# Mutating an antibody Fv against a CBS domain-containing protein

The target, a CBS domain-containing protein from Gammaproteobacteria: MSKALPHVRVRDIMDTGFGLIEGSATVYQALLMMKELGASFLVVNRRHEDDEYGLVLVSDIARQVLAVDRPPKRVNVYEVMTKPAVYVDPEMDIRYCSRLFARFDLIRALVVEKGQMLGVISPKLLVLDGIFLGLDQQR

The starting antibody Fv: VH: EVQLVESGGGLVQPGGSLRLSCAASGFFFSSAEMTWVRQAPGKGLEWVSYINALTDPIYYADSVKGRFTISRDNSKNTLYLQMNSLRAEDTAVYYCARGRRRSRRRERDVWGQGTLVTVSS VL: DIQMTQSPSSLSASVGDRVTITCQASQDILRLLNWYQQKPGKAPKLLIYDATSLETGVPSRFSGSGSGTDFTFTISSLQPEDIATYYCQQNRNFRATFGQGTKVEIK

Computed backbone of the complex, before any changes:
């Protein structure tokens, strides 16, 4: 099926419009933002320059808040977030990135270059955007 | 309603400074990447600057690098362009625009109406 | 920077004519190219993104094609309200440069 195609890189398909929330926000506030954005995750802002970014996923909220009957208005994002998040390089070929996601069961990763956060990558972006960028060249 | 409104344009002498503002409403400004694009009278569109939602990274066109500074204040939903050492060739209508999204979620690309900067003695 | 070259710089056509504008990138931009319409005195309006996808509310007479370095924008049947200048823009990197523009007029 696949022939030698131009390299589609993580930077070509990453989400640069990701939602950002403070760790001190409530899970309820996070859910409102996710619903409005149509997003299944948010990036959690670092507290200062020497801190790391985090991720809060809908699946984290399901496991740690809903499943255990905690009230979302009384749980803070920092209590359920993943920190540190996994980083990937923007120049990484999406095929290699997909193998990393599959091998380590990654759901989301931050795209970071020289300490600068550029975007967020996910299996959905790798497949739905990445494959079509490569396949459309065979028209 | 998603809206971008530029302000702060005007007449300025060569070597002068001017600060443009772009007020945003109707969307999550803090999650959006933003750009400035300019258009000299009778000429085409020229990309000027880009700023990420996290205020970093920032990029500039070579023609303005070192003279212009893009910034944002997410608490005020406002994008800024500080223009220093202005030259006659900086005369243009300046537009702010919400950057193109790369996710499967589609959003309309949104532009302000523009603000005119005239650099003339 | 990726340079975008449009052709022609201007054209005149009759109502109902098929209009074709080309755009060439100085390096491979995959399908990451937008087309904008700008009417006199107005801000640009996005018509086509990702080379071929129509923006919501854009008439079906507008279309785009191409990938890599060579792209084409077509108006299948020119209408009086299509008098405007059209711009391509590459969107592969953050320095999202524009073509020089193509002015379209009615004969």
């Amino acid at each position: 099926m696949s022939k030698a195609l131009p390299h589609v890189r993580v930077r070509d398909i990453m989400d640069t419009g990701f939602g950002l929330i403070e760790g001190s926000a409530t899970v309820y506030q996070a859910l409102l933002m996710m619903k409005e954005l149509g997003a299944s995750f948010l990036v959690v802002n670092r507290r200062h320059e020497d801190d790391e970014y985090g991720l809060v996923l809908v699946s984290d909220i399901a496991r740690q808040v809903l499943a255990v009957d905690r009230p979302p208005k009384r749980v803070n994002v920092y209590e359920v977030m993943t920190k540190p998040a996994v980083y990937v390089d923007p120049e990484m070929d999406i095929r290699y990135c997909s193998r990393l996601f599959a091998r380590f069961d990654l759901i989301r990763a931050l795209v970071v270059e020289k300490g600068q956060m550029l975007g967020v990558i996910s299996p959905k972006l790798l497949v739905l955007d990445g494959i079509f960028l490569g396949l459309d060249q065979q028209r | 309603e998603v809206q971008l409104v530029e302000s702060g344009g005007g007449l300025v002498q060569p070597g002068g400074s001017l600060r443009l503002s772009c007020a945003a409403s109707g969307f999550f400004f803090s999650s959006a990447e933003m750009t400035w694009v300019r258009q000299a009278p009778g000429k085409g569109l020229e990309w000027v600057s880009y700023i990420n939602a996290l205020t970093d990274p920032i990029y500039y066109a070579d023609s303005v690098k070192g003279r212009f500074t893009i910034s944002r204040d997410n608490s005020k939903n406002t994008l800024y362009l500080q223009m220093n050492s202005l030259r006659a060739e900086d005369t243009a209508v300046y537009y702010c625009a919400r950057g193109r999204r790369r996710s499967r979620r589609r959003e309309r690309d949104v532009w302000g109406q523009g603000t005119l900067v005239t650099v003339s003695s | 920077d990726i340079q975008m070259t449009q052709s022609p710089s201007s054209l005149s056509a009759s109502v109902g004519d098929r209009v074709t504008i080309t755009c060439q990138a100085s390096q491979d931009i995959l399908r990451l190219l937008n087309w904008y319409q700008q009417k006199p005195g107005k801000a640009p309006k996005l018509l086509i993104y990702d080379a071929t996808s129509l923006e919501t509310g854009v008439p079906s007479r507008f279309s785009g094609s191409g990938s890599g370095t060579d792209f084409t924008f077509t108006i299948s049947s020119l209408q009086p309200e299509d008098i405007a200048t059209y711009y391509c823009q590459q969107n592969r990197n953050f320095r999202a440069t524009f073509g020089q523009g193509t002015k379209v007029e009615i004969k």

Antibody residues carry H: or L: for the heavy or light chain, and target residues have no prefix. Numbering runs sequentially along each chain. All structures and mutation effects came from computational prediction, not from measurement.

In the starting model, CDR-H1 touched target T16, E36 and L37, while CDR-H2 lay against F18, L20, Y53 and the Q116–L118 strand. The arginine-rich CDR-H3 reached L37 and K124. The light chain met the region around H7, D12 and T16, along with the helix bearing L133 and D136. Each step was compared with the parent sequence, the best design up to that point.

## Step 1: H:S31→A + L:R92→Y

This pair was predicted to impair binding severely and was dropped. H:S31 in CDR-H1 had only grazed T16–G19 and L37, whereas L:R92 in CDR-L3 had formed a salt bridge with D12 and a hydrogen bond to the H7 backbone. The mutant had no reliable pose, and the loss could not be assigned to either mutation.

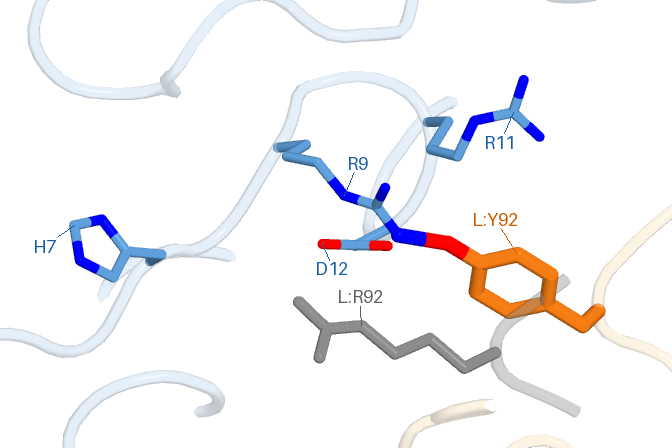
L:R92→Y near H7, R9, R11 and D12, with the old side chain gray, the new one orange and target residues blue. Dashes in these pictures mark polar contacts in a single prediction; a bond that most other predictions lack is treated as absent in the text.

## Step 2: L:D28→T

Predicted binding was essentially unchanged, so the parent sequence stayed. Aspartate and threonine at this CDR-L1 position both merely brushed Q137, suggesting that the charge mattered little here.

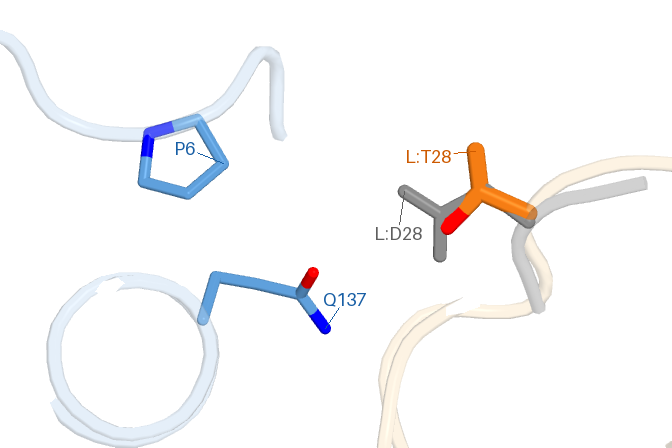
L:D28→T beside target P6 and Q137.

## Step 3: H:R102→S

This CDR-H3 mutation made no clear difference to predicted binding and was not kept. The arginine had skimmed D12–M14 and D129, and the serine made no lasting contact. New packing of H:R105 on D15 and L:L32 on D12 may have offset any small loss.

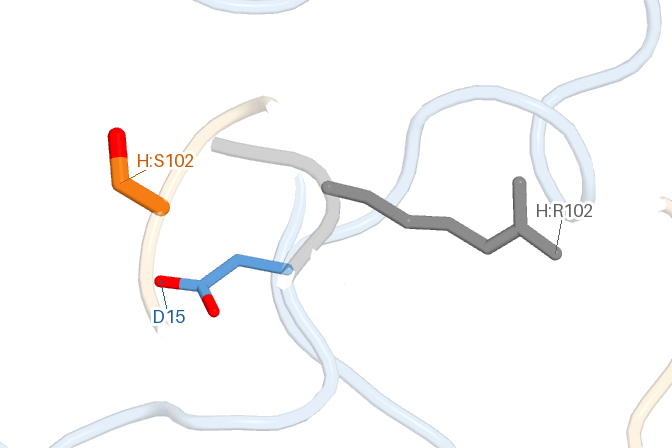
H:R102→S near target D15, with the old binder laid onto the new pose.

## Step 4: L:R92→N

The mutant was predicted to bind more weakly and was set aside. Its pose was uncertain, but neutral, shorter asparagine could not have replaced the salt bridge to D12. That attraction and the hydrogen bond to H7 apparently outweighed any repulsion between L:R92 and nearby R9.

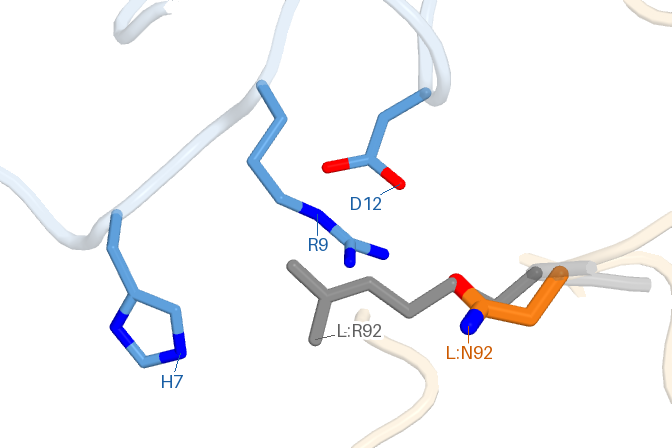
L:R92→N with target H7, R9 and D12.

## Step 5: L:L30→R + L:L32→Q

Together, these CDR-L1 mutations were predicted to impair binding, and neither was retained. L:L30 had packed against V8, D12 and L133, and L:L32 against L133. Polar side chains plausibly suited this largely hydrophobic patch less well, though no dependable pose emerged to show it.

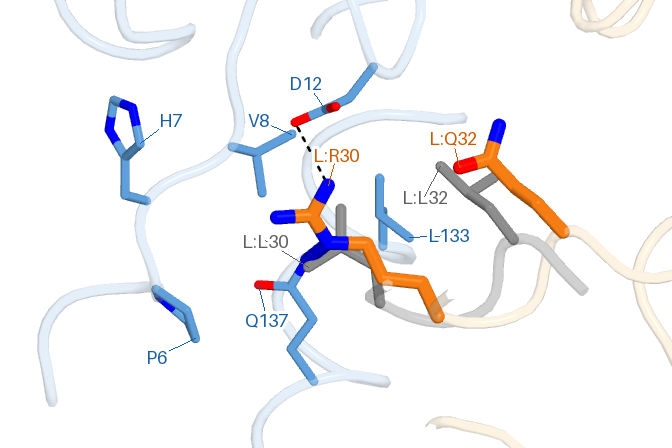
L:L30→R + L:L32→Q near target V8, D12 and L133.

## Step 6: L:L30→A

Alanine here was also predicted to weaken binding and was discarded. The pose was again unresolved. Since alanine is nonpolar but small, the position probably needed enough bulk to reach V8 and L133.

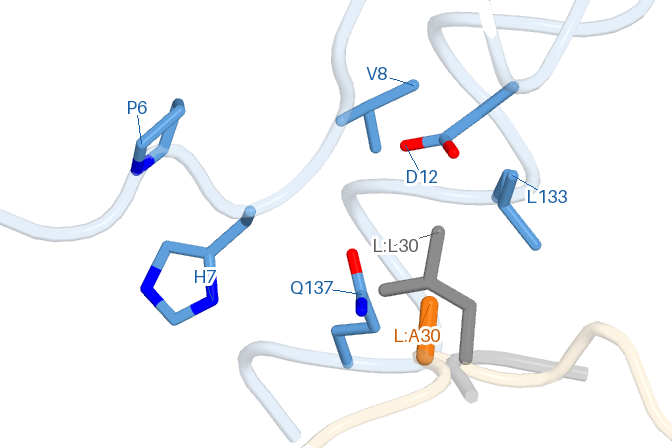
L:L30→A facing target V8, D12 and L133.

## Step 7: H:F28→Y

This mutant was predicted to bind more tightly and became the parent sequence. In CDR-H1, phenylalanine had rested on E36 and L37 of a target helix. Tyrosine kept those contacts and added M33. Its hydroxyl formed no evident hydrogen bond, so broader packing was the likelier explanation.

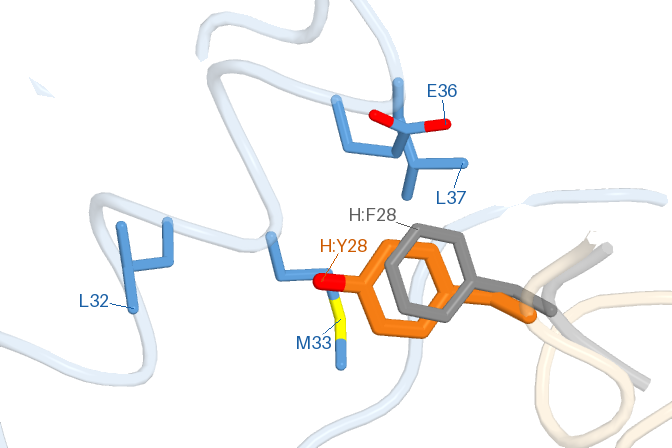
H:F28→Y against target M33, E36 and L37.

## Step 8: H:P57→A

The mutation was predicted to improve binding and was carried forward. Proline in CDR-H2 had packed on L118, which alanine hardly reached, but its neighbours gained. H:N52 formed a hydrogen bond to the M117 backbone, and H:D56 traded a hydrogen bond to Q116 for one to Y53 and a salt bridge with R46. Removing the rigid ring may have let the loop settle into this arrangement.

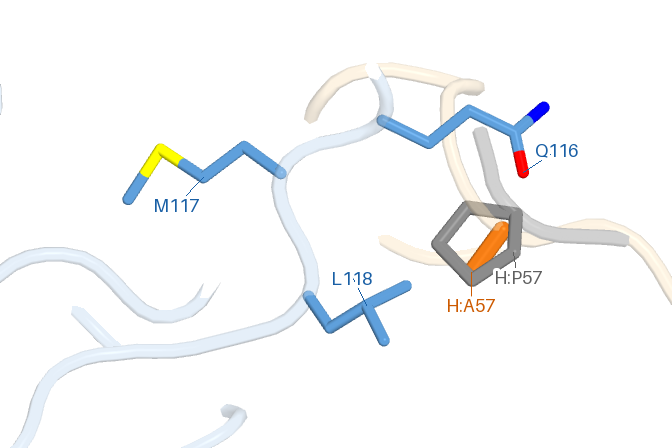
H:P57→A beside target Q116, M117 and L118.

## Step 9: H:S31→A

On its own, this mutation was predicted to impair binding greatly, and serine stayed. In the current parent sequence, H:S31 packed on G19 and hydrogen-bonded to the L20 backbone. Alanine, lacking the hydroxyl, lost these contacts and leaned on L37 instead, which seemed a poor substitute.

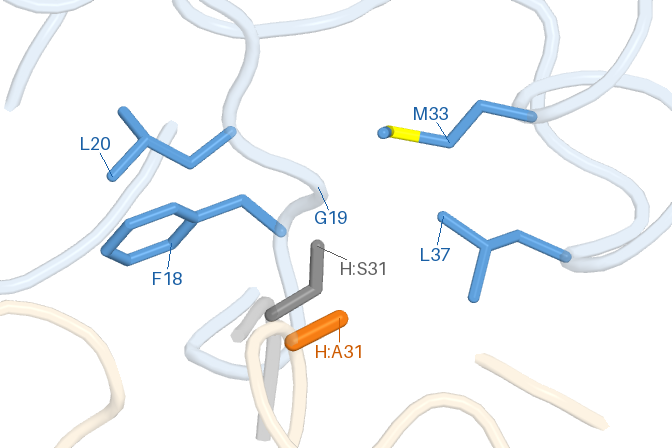
H:S31→A near target G19, L20 and L37.

## Step 10: H:L54→P + H:R106→K

The double mutant was predicted to bind far more tightly and became the parent sequence. Proline in CDR-H2 packed on the same residues as leucine had: F18, L20, Y53 and M117. In CDR-H3, H:R106 had hydrogen-bonded to the L37 backbone, while lysine found no stable partner. Elsewhere, H:A53 gained packing on L20, H:R100 formed a hydrogen bond to T16, and H:Y28 left L37. Proline may have stiffened the loop in a favourable shape, but neither mutation was tested alone.

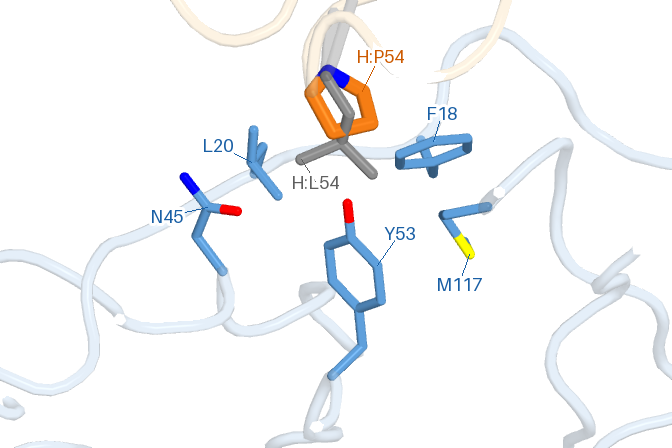
H:L54→P among target F18, L20, Y53 and M117.

## Step 11: H:E33→Y

Predicted binding became much weaker, and the mutation was rejected. The CDR-H1 glutamate had both packed on and hydrogen-bonded to T16. Tyrosine packed on T16 and G17 without that bond. H:R100 also lost its bond to T16 and L:L30 left L133, losses that new packing by H:R101 and H:R102 apparently did not repay.

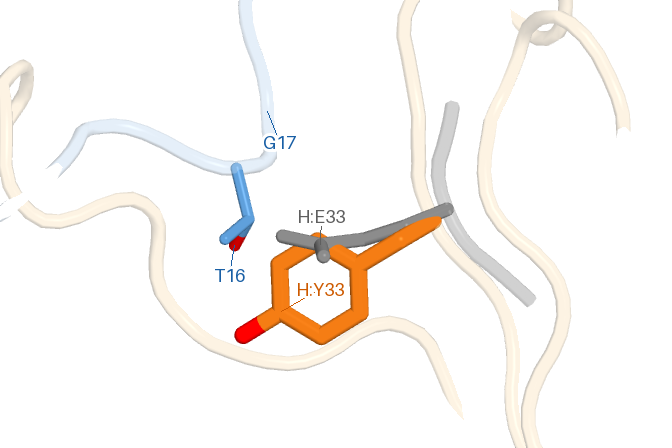
H:E33→Y next to target T16 and G17.

## Step 12: H:E33→Q

Glutamine, too, was predicted to impair binding sharply, so glutamate remained. Despite its similar size, it scarcely touched T16 and G17. Some packing appeared elsewhere, but H:A53 left L20 and H:R100 again lost its bond to T16. Both replacements removed the carboxylate, which suggested that it helped organize the hydrogen bonds around T16.

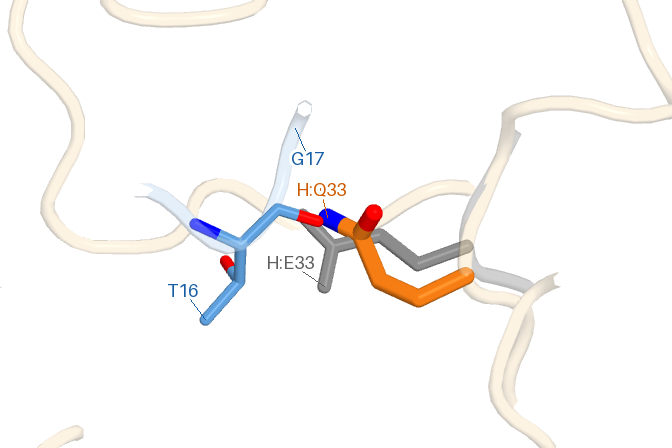
H:E33→Q next to target T16 and G17.

## Step 13: H:N52→V + H:K106→R

This combination was predicted to bind far more weakly and was not adopted. Valine packed on T16, and its side chain could not replace asparagine's hydrogen bond to the M117 backbone. The pose shifted, costing H:S31 its contacts with G19 and L20, and H:Y28 its contact with M33. Neither residue at H:106 held a steady contact, so suspicion fell on valine, though its effect was not isolated.

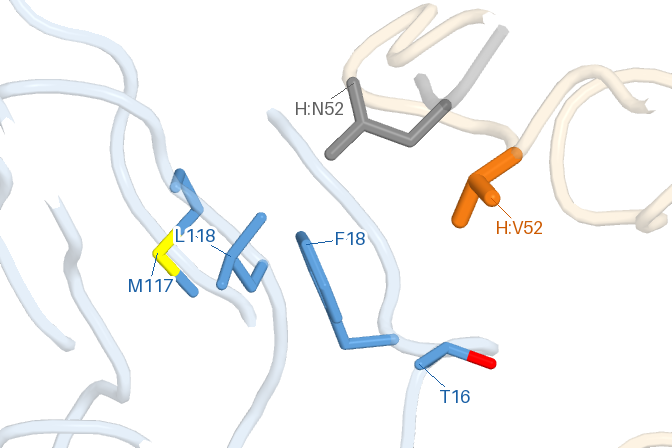
H:N52→V near target T16, F18, M117 and L118.

## Step 14: H:S31→A

Repeated in the newer parent sequence, this mutation was again predicted to impair binding, though less heavily, and was dropped. Alanine kept the packing on G19 this time but lost the hydrogen bond to L20, pointing to the hydroxyl as serine's main contribution.

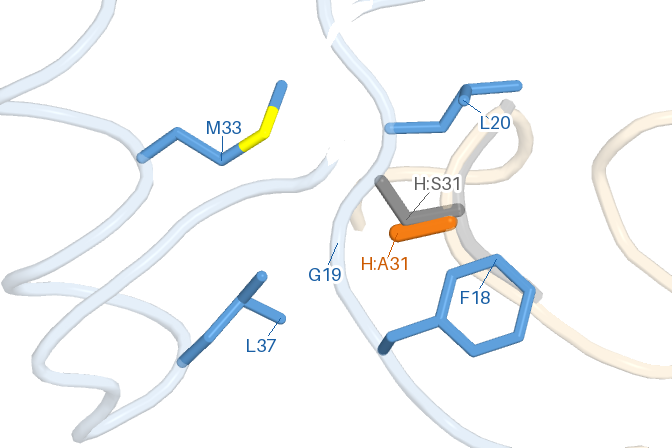
H:S31→A beside target F18, G19 and L20.

## Step 15: H:D56→N

A large loss of binding was predicted, and the parent sequence stood. The CDR-H2 aspartate had paired with R46, hydrogen-bonded to Y53 and made packing and backbone contacts with Q116 and M117. Asparagine only grazed Q116. The pose moved, and H:S31 and H:N52 lost their hydrogen bonds to the target backbone. The negative charge therefore seemed to anchor more than its own loop.

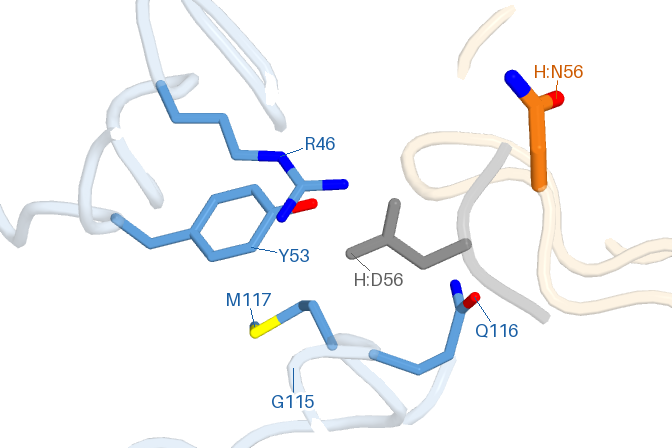
H:D56→N with target R46, Y53, Q116 and M117.

## The resulting design

The best design came from step 10 and carried H:F28→Y + H:L54→P + H:P57→A + H:R106→K. It had a confidently modelled interface and was predicted to bind far more tightly than the starting Fv.

Its sequence: VH: EVQLVESGGGLVQPGGSLRLSCAASGFYFSSAEMTWVRQAPGKGLEWVSYINAPTDAIYYADSVKGRFTISRDNSKNTLYLQMNSLRAEDTAVYYCARGRRRSRRKERDVWGQGTLVTVSS VL: DIQMTQSPSSLSASVGDRVTITCQASQDILRLLNWYQQKPGKAPKLLIYDATSLETGVPSRFSGSGSGTDFTFTISSLQPEDIATYYCQQNRNFRATFGQGTKVEIK

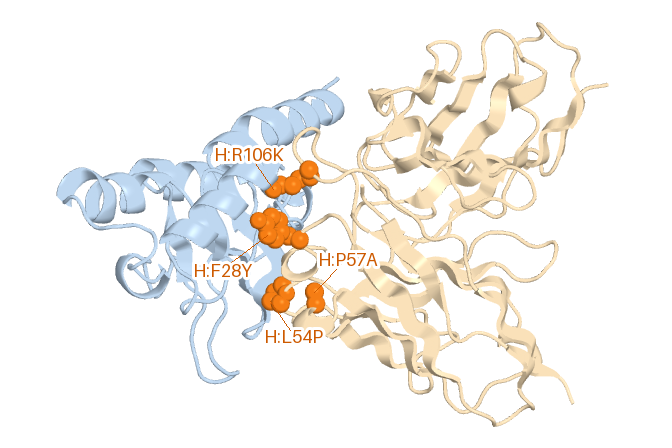
The final complex, with the target pale blue, the binder pale orange and side chains that differ from the start as orange spheres.

## What this target wants from a binder

The predictions favored precise polar anchors on the heavy chain: glutamate at H:33 for T16, aspartate at H:56 for R46 and Y53, and serine at H:31 for the L20 backbone. Asparagine at H:52, bonded to the M117 backbone, had less direct support. Around these, they favored tyrosine at H:28 against M33 and E36, and alanine over proline at H:57. Proline at H:54 suited the F18, L20, Y53 and M117 patch, though it was only tested together with H:K106.

On the light chain, they favored a bulky hydrophobic residue at L:30 near L133 and arginine at L:92 for D12. The final model also paired H:R104 with D129, H:R105 with D15 and L:R31 with D136, although those positions were never varied. L:28 and H:102 each tolerated the substitution tried.

The changes to avoid, by these predictions, were removing the H:31 hydroxyl, shrinking L:30 and neutralizing H:33, H:56 or L:92, even with a similar-sized amide in place of an acid.